A glutamate on a helix near the end of the target chain is the most distinctive residue of this site, with the starting binder's CDR2 loop gathered around it. The target is a thiamine-phosphate synthase ThiN domain-containing protein from a Candidatus Methanomethylophilaceae archaeon, and the binder is a 126-residue nanobody. Every structure and outcome here is a computational prediction, and none comes from an assay.

Target sequence: MLRKNGKPKFGSAEQMSYVLLSVMKFDPKMRCNVNLEYSAELVELMEECGLSIEYMDRKNNRKLLTGELVTATIKEVGYVPDVLVDKDKNKNEKLVRILASDPYDMLDKLESFL

Starting nanobody, numbered sequentially rather than by an antibody scheme: QVQLVESGGGLVQAGGSLRLSCAASGRTFSDYNMGWFRQAPGKEREIVGAIMRITGRKYYADSVRGRVTISRDYAQNTVYLQMNSLKPEDTAVYYCAAARHLLYRAAGQPERYDYWGQGTQVTVSS

Predicted starting complex, target first:
Amino acid sequence: MLRKNGKPKFGSAEQMSYVLLSVMKFDPKMRCNVNLEYSAELVELMEECGLSIEYMDRKNNRKLLTGELVTATIKEVGYVPDVLVDKDKNKNEKLVRILASDPYDMLDKLESFL
Amino acid sequence: QVQLVESGGGLVQAGGSLRLSCAASGRTFSDYNMGWFRQAPGKEREIVGAIMRITGRKYYADSVRGRVTISRDYAQNTVYLQMNSLKPEDTAVYYCAAARHLLYRAAGQPERYDYWGQGTQVTVSS
């Protein structure tokens, strides 16, 4: 029986392209992204499964575009995580941004918490 | 909430084969990622192989590459470990383990598994 662990969310094509382009500056192999609706419960489960998680700080970076904030986040933490949490937004816009090298790598990450 | 019982261990000559079984009771093992671990005296528990619950993807330790196959039988709620070309270095207690949520690349980390069997001894004589 499949459990509902987050609902699919899609940003505009331009936003997803900027996120991936920003990530690829640090790791060119990271070419796949899936966004799910944020919940604290989902993030806790992702961490328990072994996914690395880092938070985007929009509140202290209100002037940055999303791609710029992704860049700043990765520079601050010093590595490309599996998941970027983007929750400093309106309720229906809060996301977890899952990053992977390809669709098979993405399936490994998605199945870990489903 | 799941109980795991290993069987199939024993004494075998080097070069021989054994098939280990892990029967799951309680809930169906289709709810779990399944792993086989082993522990030799004085050594830390190490991964042998794992099978992921949704994708069916298989993970193997380099030390057993090409000699070991993990499989599942959903009708019998059983996972198997077929071991061929056995060496004295394979002597250990073999444990079955289960985890509901597990990242594939973390499949070799014993601390990620929630349920463990009591183990079955495999002894490979020269």

That glutamate is the target's E111, and the binder's M52, I54 and T55 surround it. Nearby, binder R57 forms a salt bridge with target D108. In CDR3, binder H101 lies against target L45, C49 and F113, while binder R105 pairs with target D82. Mutations always refer to the binder, and each variant is built on and compared with the working design, the best one so far.

Q: What do D31T in CDR1 and Y104R in CDR3 do to the starting design?

A: Computed binding goes up, and both mutations enter the working design. Binder Y104 only rests against target D108, whereas arginine keeps that contact and adds a salt bridge. Binder L103 also comes to touch D108. Position 31 has no steady contact before or after, so the new charge pair is the likelier cause, though it is not tested alone.

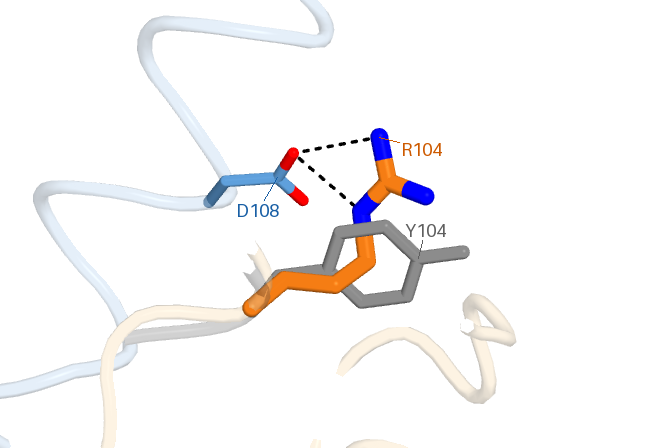
Y104R beside target D108, with the old side chain gray, the new one orange and target residues blue. These views use one predicted model apiece and draw its polar contacts as dashes; a bond that most other predictions lack is treated as absent in the text.

Q: How do L102S and R112N, both in CDR3, fare?

A: The pair is predicted to be very harmful and is dropped. Binder L102 shares a backbone hydrogen bond with target S112, and binder R112 donates one to the backbone of target E48. The variant has no reliable placement, so its contacts are unknown. Serine retains the backbone groups, but asparagine may be too short to stand in for arginine.

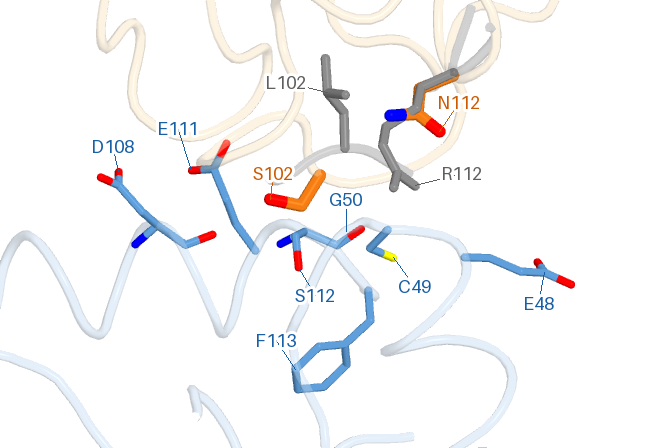
L102S and R112N laid onto the earlier pose, near target E48, C49 and S112.

Q: What happens with the neighboring mutations L103N and R104T?

A: They are expected to reduce affinity greatly, so the working design stands. Binder L103 nestles among target L51, D108, K109 and S112, and binder R104 pairs with D108. No dependable complex emerges, plausibly because asparagine offers less nonpolar surface and threonine cannot form the salt bridge.

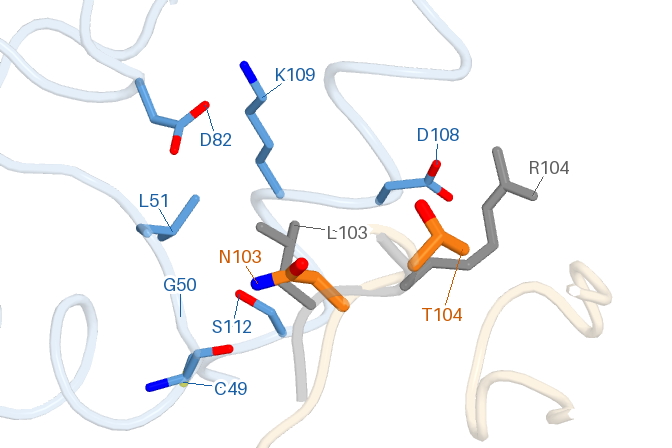
L103N and R104T overlaid on the earlier pose, with target L51, D108, K109 and S112.

Q: What is the outcome of L103F with R112E?

A: Computed binding goes down sharply, and neither is kept. Phenylalanine brings a rigid ring to the leucine's place beside target L51. Glutamate cannot donate the hydrogen bond that binder R112 gives to target E48, and may be repelled by that acidic residue. With the binding geometry uncertain, the two effects cannot be separated.

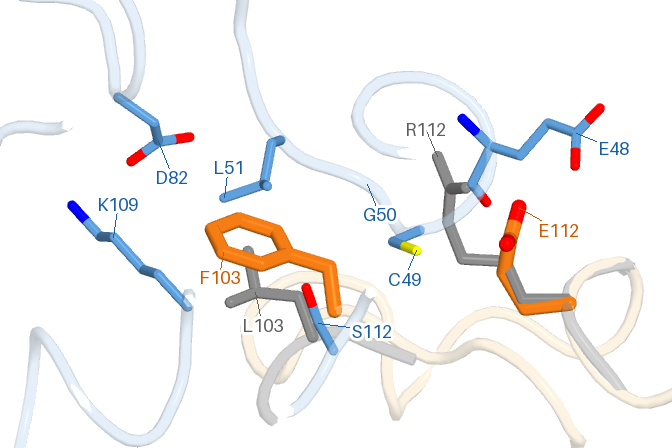
L103F and R112E set on the earlier pose, near target E48, L51 and K109.

Q: How does CDR2's I54V combine with R112Y?

A: This variant is computed to be strongly unfavorable and is discarded, with no convincing fit to the target. Binder I54 leans on target E111 and L114, and valine has one carbon fewer to offer them. Tyrosine lacks the charge and flexibility that may help arginine reach the target's E48 backbone.

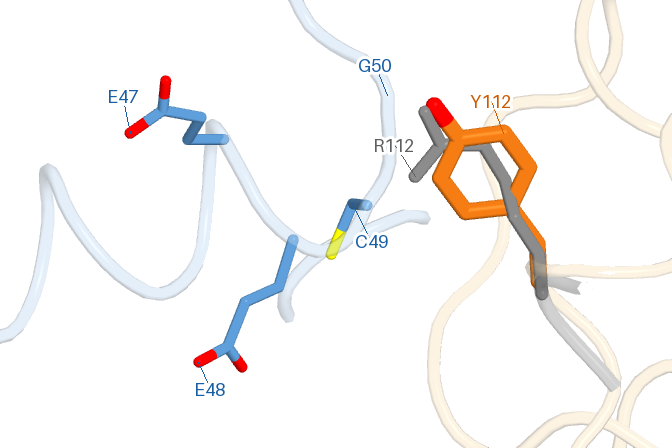
R112Y near target E47, E48, C49 and G50.

Q: What follows from N33S in CDR1 and A106F in CDR3?

A: Together they are predicted to be helpful, and both are carried forward. Binder A106 only grazes target C49 and G50, while phenylalanine settles against G50, where the lack of a side chain leaves the backbone accessible. Binder S33 brushes target E111, where asparagine has no steady contact.

Hydrogen bonds shift too. Binder R53 gains one to target E111, and binder R112 one to the C49 backbone. Binder H101, L102 and L103 lose theirs to the backbones of target L114, S112 and C49, respectively. Better coverage of G50 may outweigh these losses, but neither mutation can take sole credit.

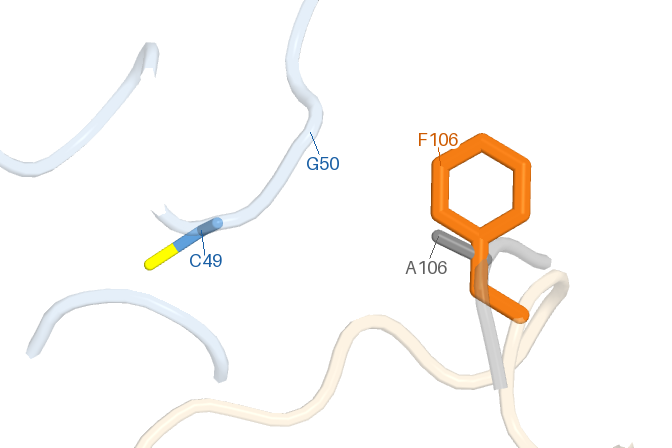
A106F beside target C49 and G50.

Q: What comes of S33L with L103G?

A: A large drop in affinity is expected, and both are left behind. Glycine removes the side chain that meets target L51, K109 and S112, and probably loosens CDR3. Leucine at binder position 33 might crowd target E111, though the model is too uncertain to show this.

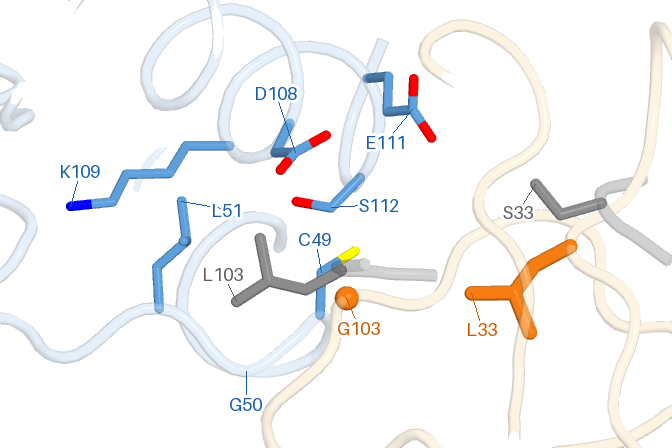
L103G and S33L among target L51, K109, E111 and S112.

Q: How does CDR2 respond to T55N and R57D?

A: The change is predicted to be severely harmful, leaving no trustworthy pose, and is rejected. Binder T55 hydrogen-bonds to target E111 through both backbone and side chain, an arrangement asparagine may not reproduce. Aspartate at 57 puts a negative charge where arginine pairs with target D108, presumably turning attraction into repulsion.

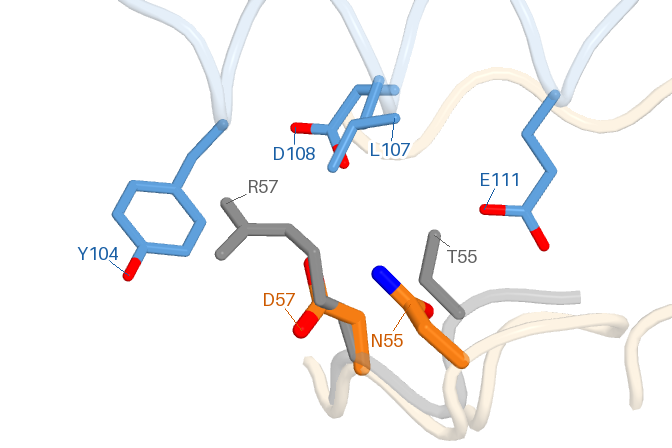
T55N and R57D placed on the earlier pose, near target L107, D108 and E111.

Q: What about R53Q and R57S, also in CDR2?

A: Computed binding goes far down, and the working design is unchanged. Binder R53 hydrogen-bonds to target E111 and to the backbone of L114, the chain's last residue, while binder R57 pairs with target D108. The variant cannot be placed reliably, perhaps because it gives up positive charge facing an acidic surface.

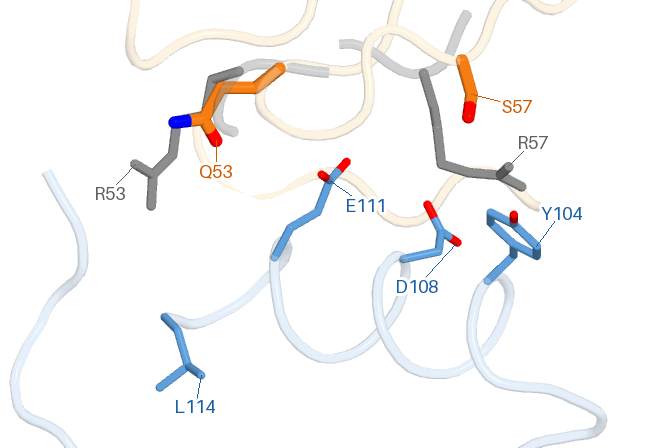
R57S and R53Q with target D108, E111 and L114.

Q: What results when I54V is paired with R57T?

A: The combination is computed to be highly unfavorable and is set aside, without a credible bound structure. Valine trims the side chain touching target E111 and L114, and threonine gives up the salt bridge to D108. Every replacement of binder R57 so far removes its positive charge, a plausible common cause, although each comes with a second mutation.

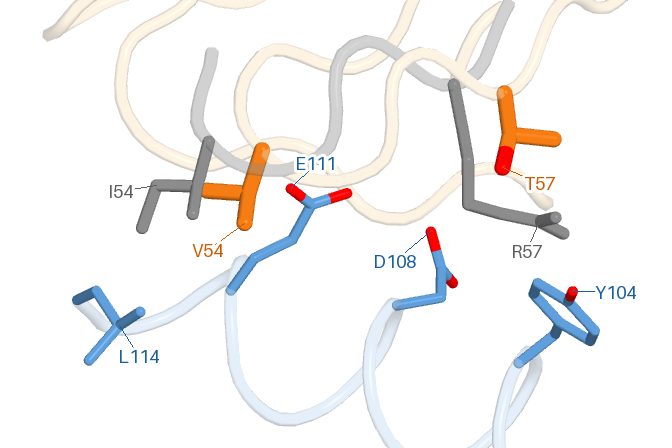
I54V and R57T near target D108, E111 and L114.

Q: How do L102A and L103E perform in CDR3?

A: They are expected to reduce affinity steeply and are not adopted. Binder L102 now only skims target S112, so suspicion falls more on position 103. Glutamate there might seem a partner for target K109, but it would also sit near nonpolar L51 and acidic D108. No firm pose is available to check this reasoning.

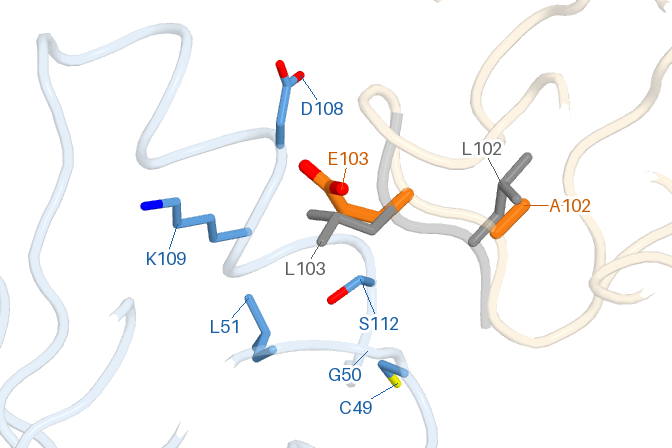
L103E and L102A superposed on the earlier pose, with target L51, D108, K109 and S112.

Q: What is the effect of R53K with L103F?

A: Computed binding goes down, though less drastically, and the working design stays. Binder K53 keeps the hydrogen bond to the target's L114 backbone but loses the one to E111. Binder F103 keeps leucine's neighbors and also touches target D108, while binder R112 loses its bond to target C49. The ring can apparently fit, which hints that R112E contributes to the larger loss seen earlier with L103F, although the backgrounds differ.

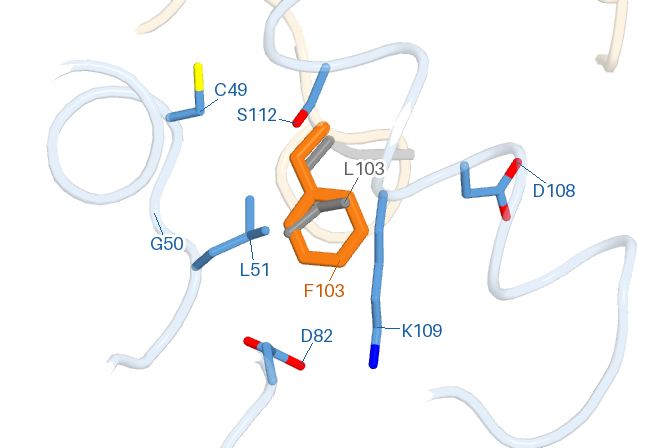
L103F among target L51, D108, K109 and S112.

Q: Where do L103G and R112Y lead?

A: This pair is predicted to be very harmful and goes no further. It removes both the leucine lying against target L51, K109 and S112 and the arginine bonded to the target's C49 backbone. The binder's position becomes uncertain, as in the earlier variants carrying either mutation.

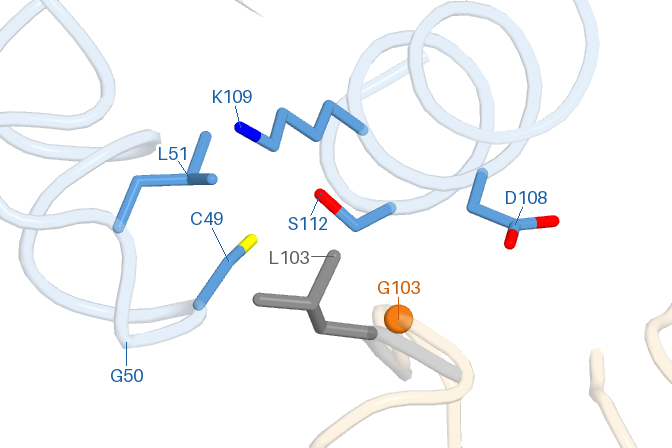
L103G mapped onto the earlier pose, near target L51, K109 and S112.

Q: What do I54D and F106Y bring?

A: The result is computed to be deeply unfavorable, and both are discarded. Aspartate replaces a nonpolar contact with a negative charge beside target E111 and L114. Tyrosine only adds a hydroxyl to the ring covering target G50. The aspartate seems the likelier problem, but no well-defined complex is there to confirm it.

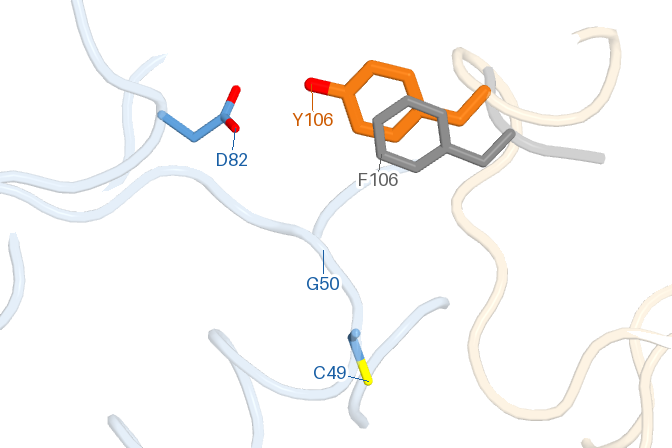
F106Y near target C49, G50 and D82.

Q: How does S33E fare alongside R112H?

A: Computed binding goes down heavily, so neither is retained. Glutamate at binder position 33 could repel target E111, which serine lightly touches. Histidine, shorter than arginine and mostly neutral, may miss the target's C49 backbone. The pose is too doubtful to distinguish these explanations.

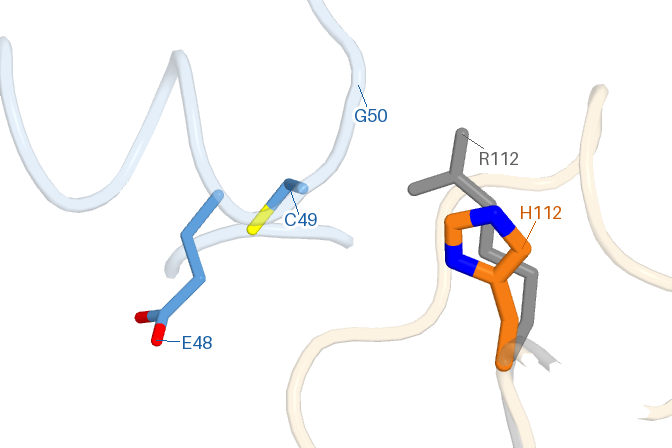
R112H shown on the earlier pose, beside target E48, C49 and G50.

Q: What happens when CDR3 takes H101L and F106L?

A: These mutations are expected to enhance affinity, and both join the working design. Binder L101 gives up histidine's hydrogen bond to the target's S112 backbone, but keeps the contacts with L45, C49 and F113 and adds E48. This largely nonpolar patch plausibly prefers leucine. Binder L106 still covers target G50, so a ring seems unnecessary there. Binder L102 regains its backbone bond with target S112, while binder R53 loses its bond to E111. The gain belongs to the pair, since neither is tried alone.

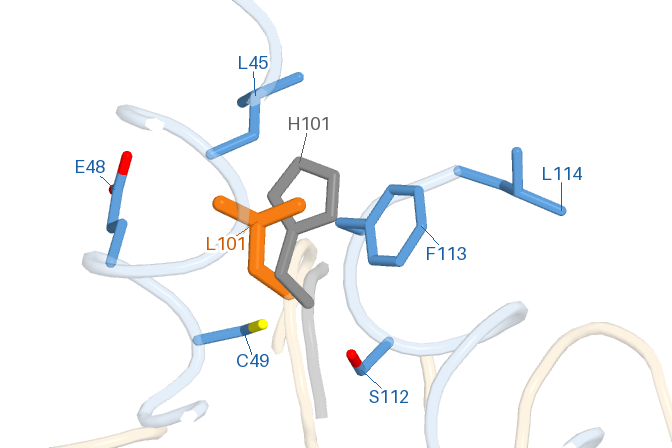
H101L among target L45, E48, C49 and F113.

That variant is the best overall. It differs from the start by D31T, N33S, H101L, Y104R and A106L, its interface is modelled with confidence, and its predicted binding is far better.

Final sequence: QVQLVESGGGLVQAGGSLRLSCAASGRTFSTYSMGWFRQAPGKEREIVGAIMRITGRKYYADSVRGRVTISRDYAQNTVYLQMNSLKPEDTAVYYCAAARLLLRRLAGQPERYDYWGQGTQVTVSS

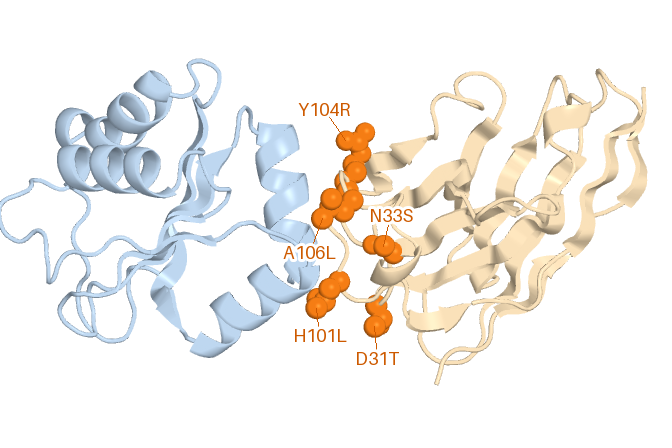
The whole final complex, with the target pale blue, the binder pale orange and side chains that differ from the start as orange spheres.

Because all mutations come in pairs, the preferences at single positions are inferences. The predictions favor positive charge facing the target's acidic residues: binder R57 and R104 at D108, with R105, never varied, at D82. They also favor binder R53 and R112 reaching target backbone, at L114 and at E48 and C49 respectively. Around target E111, the favored arrangement has nonpolar I54, hydrogen-bonding T55 and a small residue at binder position 33.

In CDR3, the predictions favor leucines: L101 against target L45, C49 and F113, L103 against L51, K109 and S112, and L106 over G50, with L102 bonding to S112 through its backbone. They argue against acidic side chains near target D108, E111 or E48, against polar residues or glycine at binder position 103, and against replacing the arginines at binder positions 57 and 112.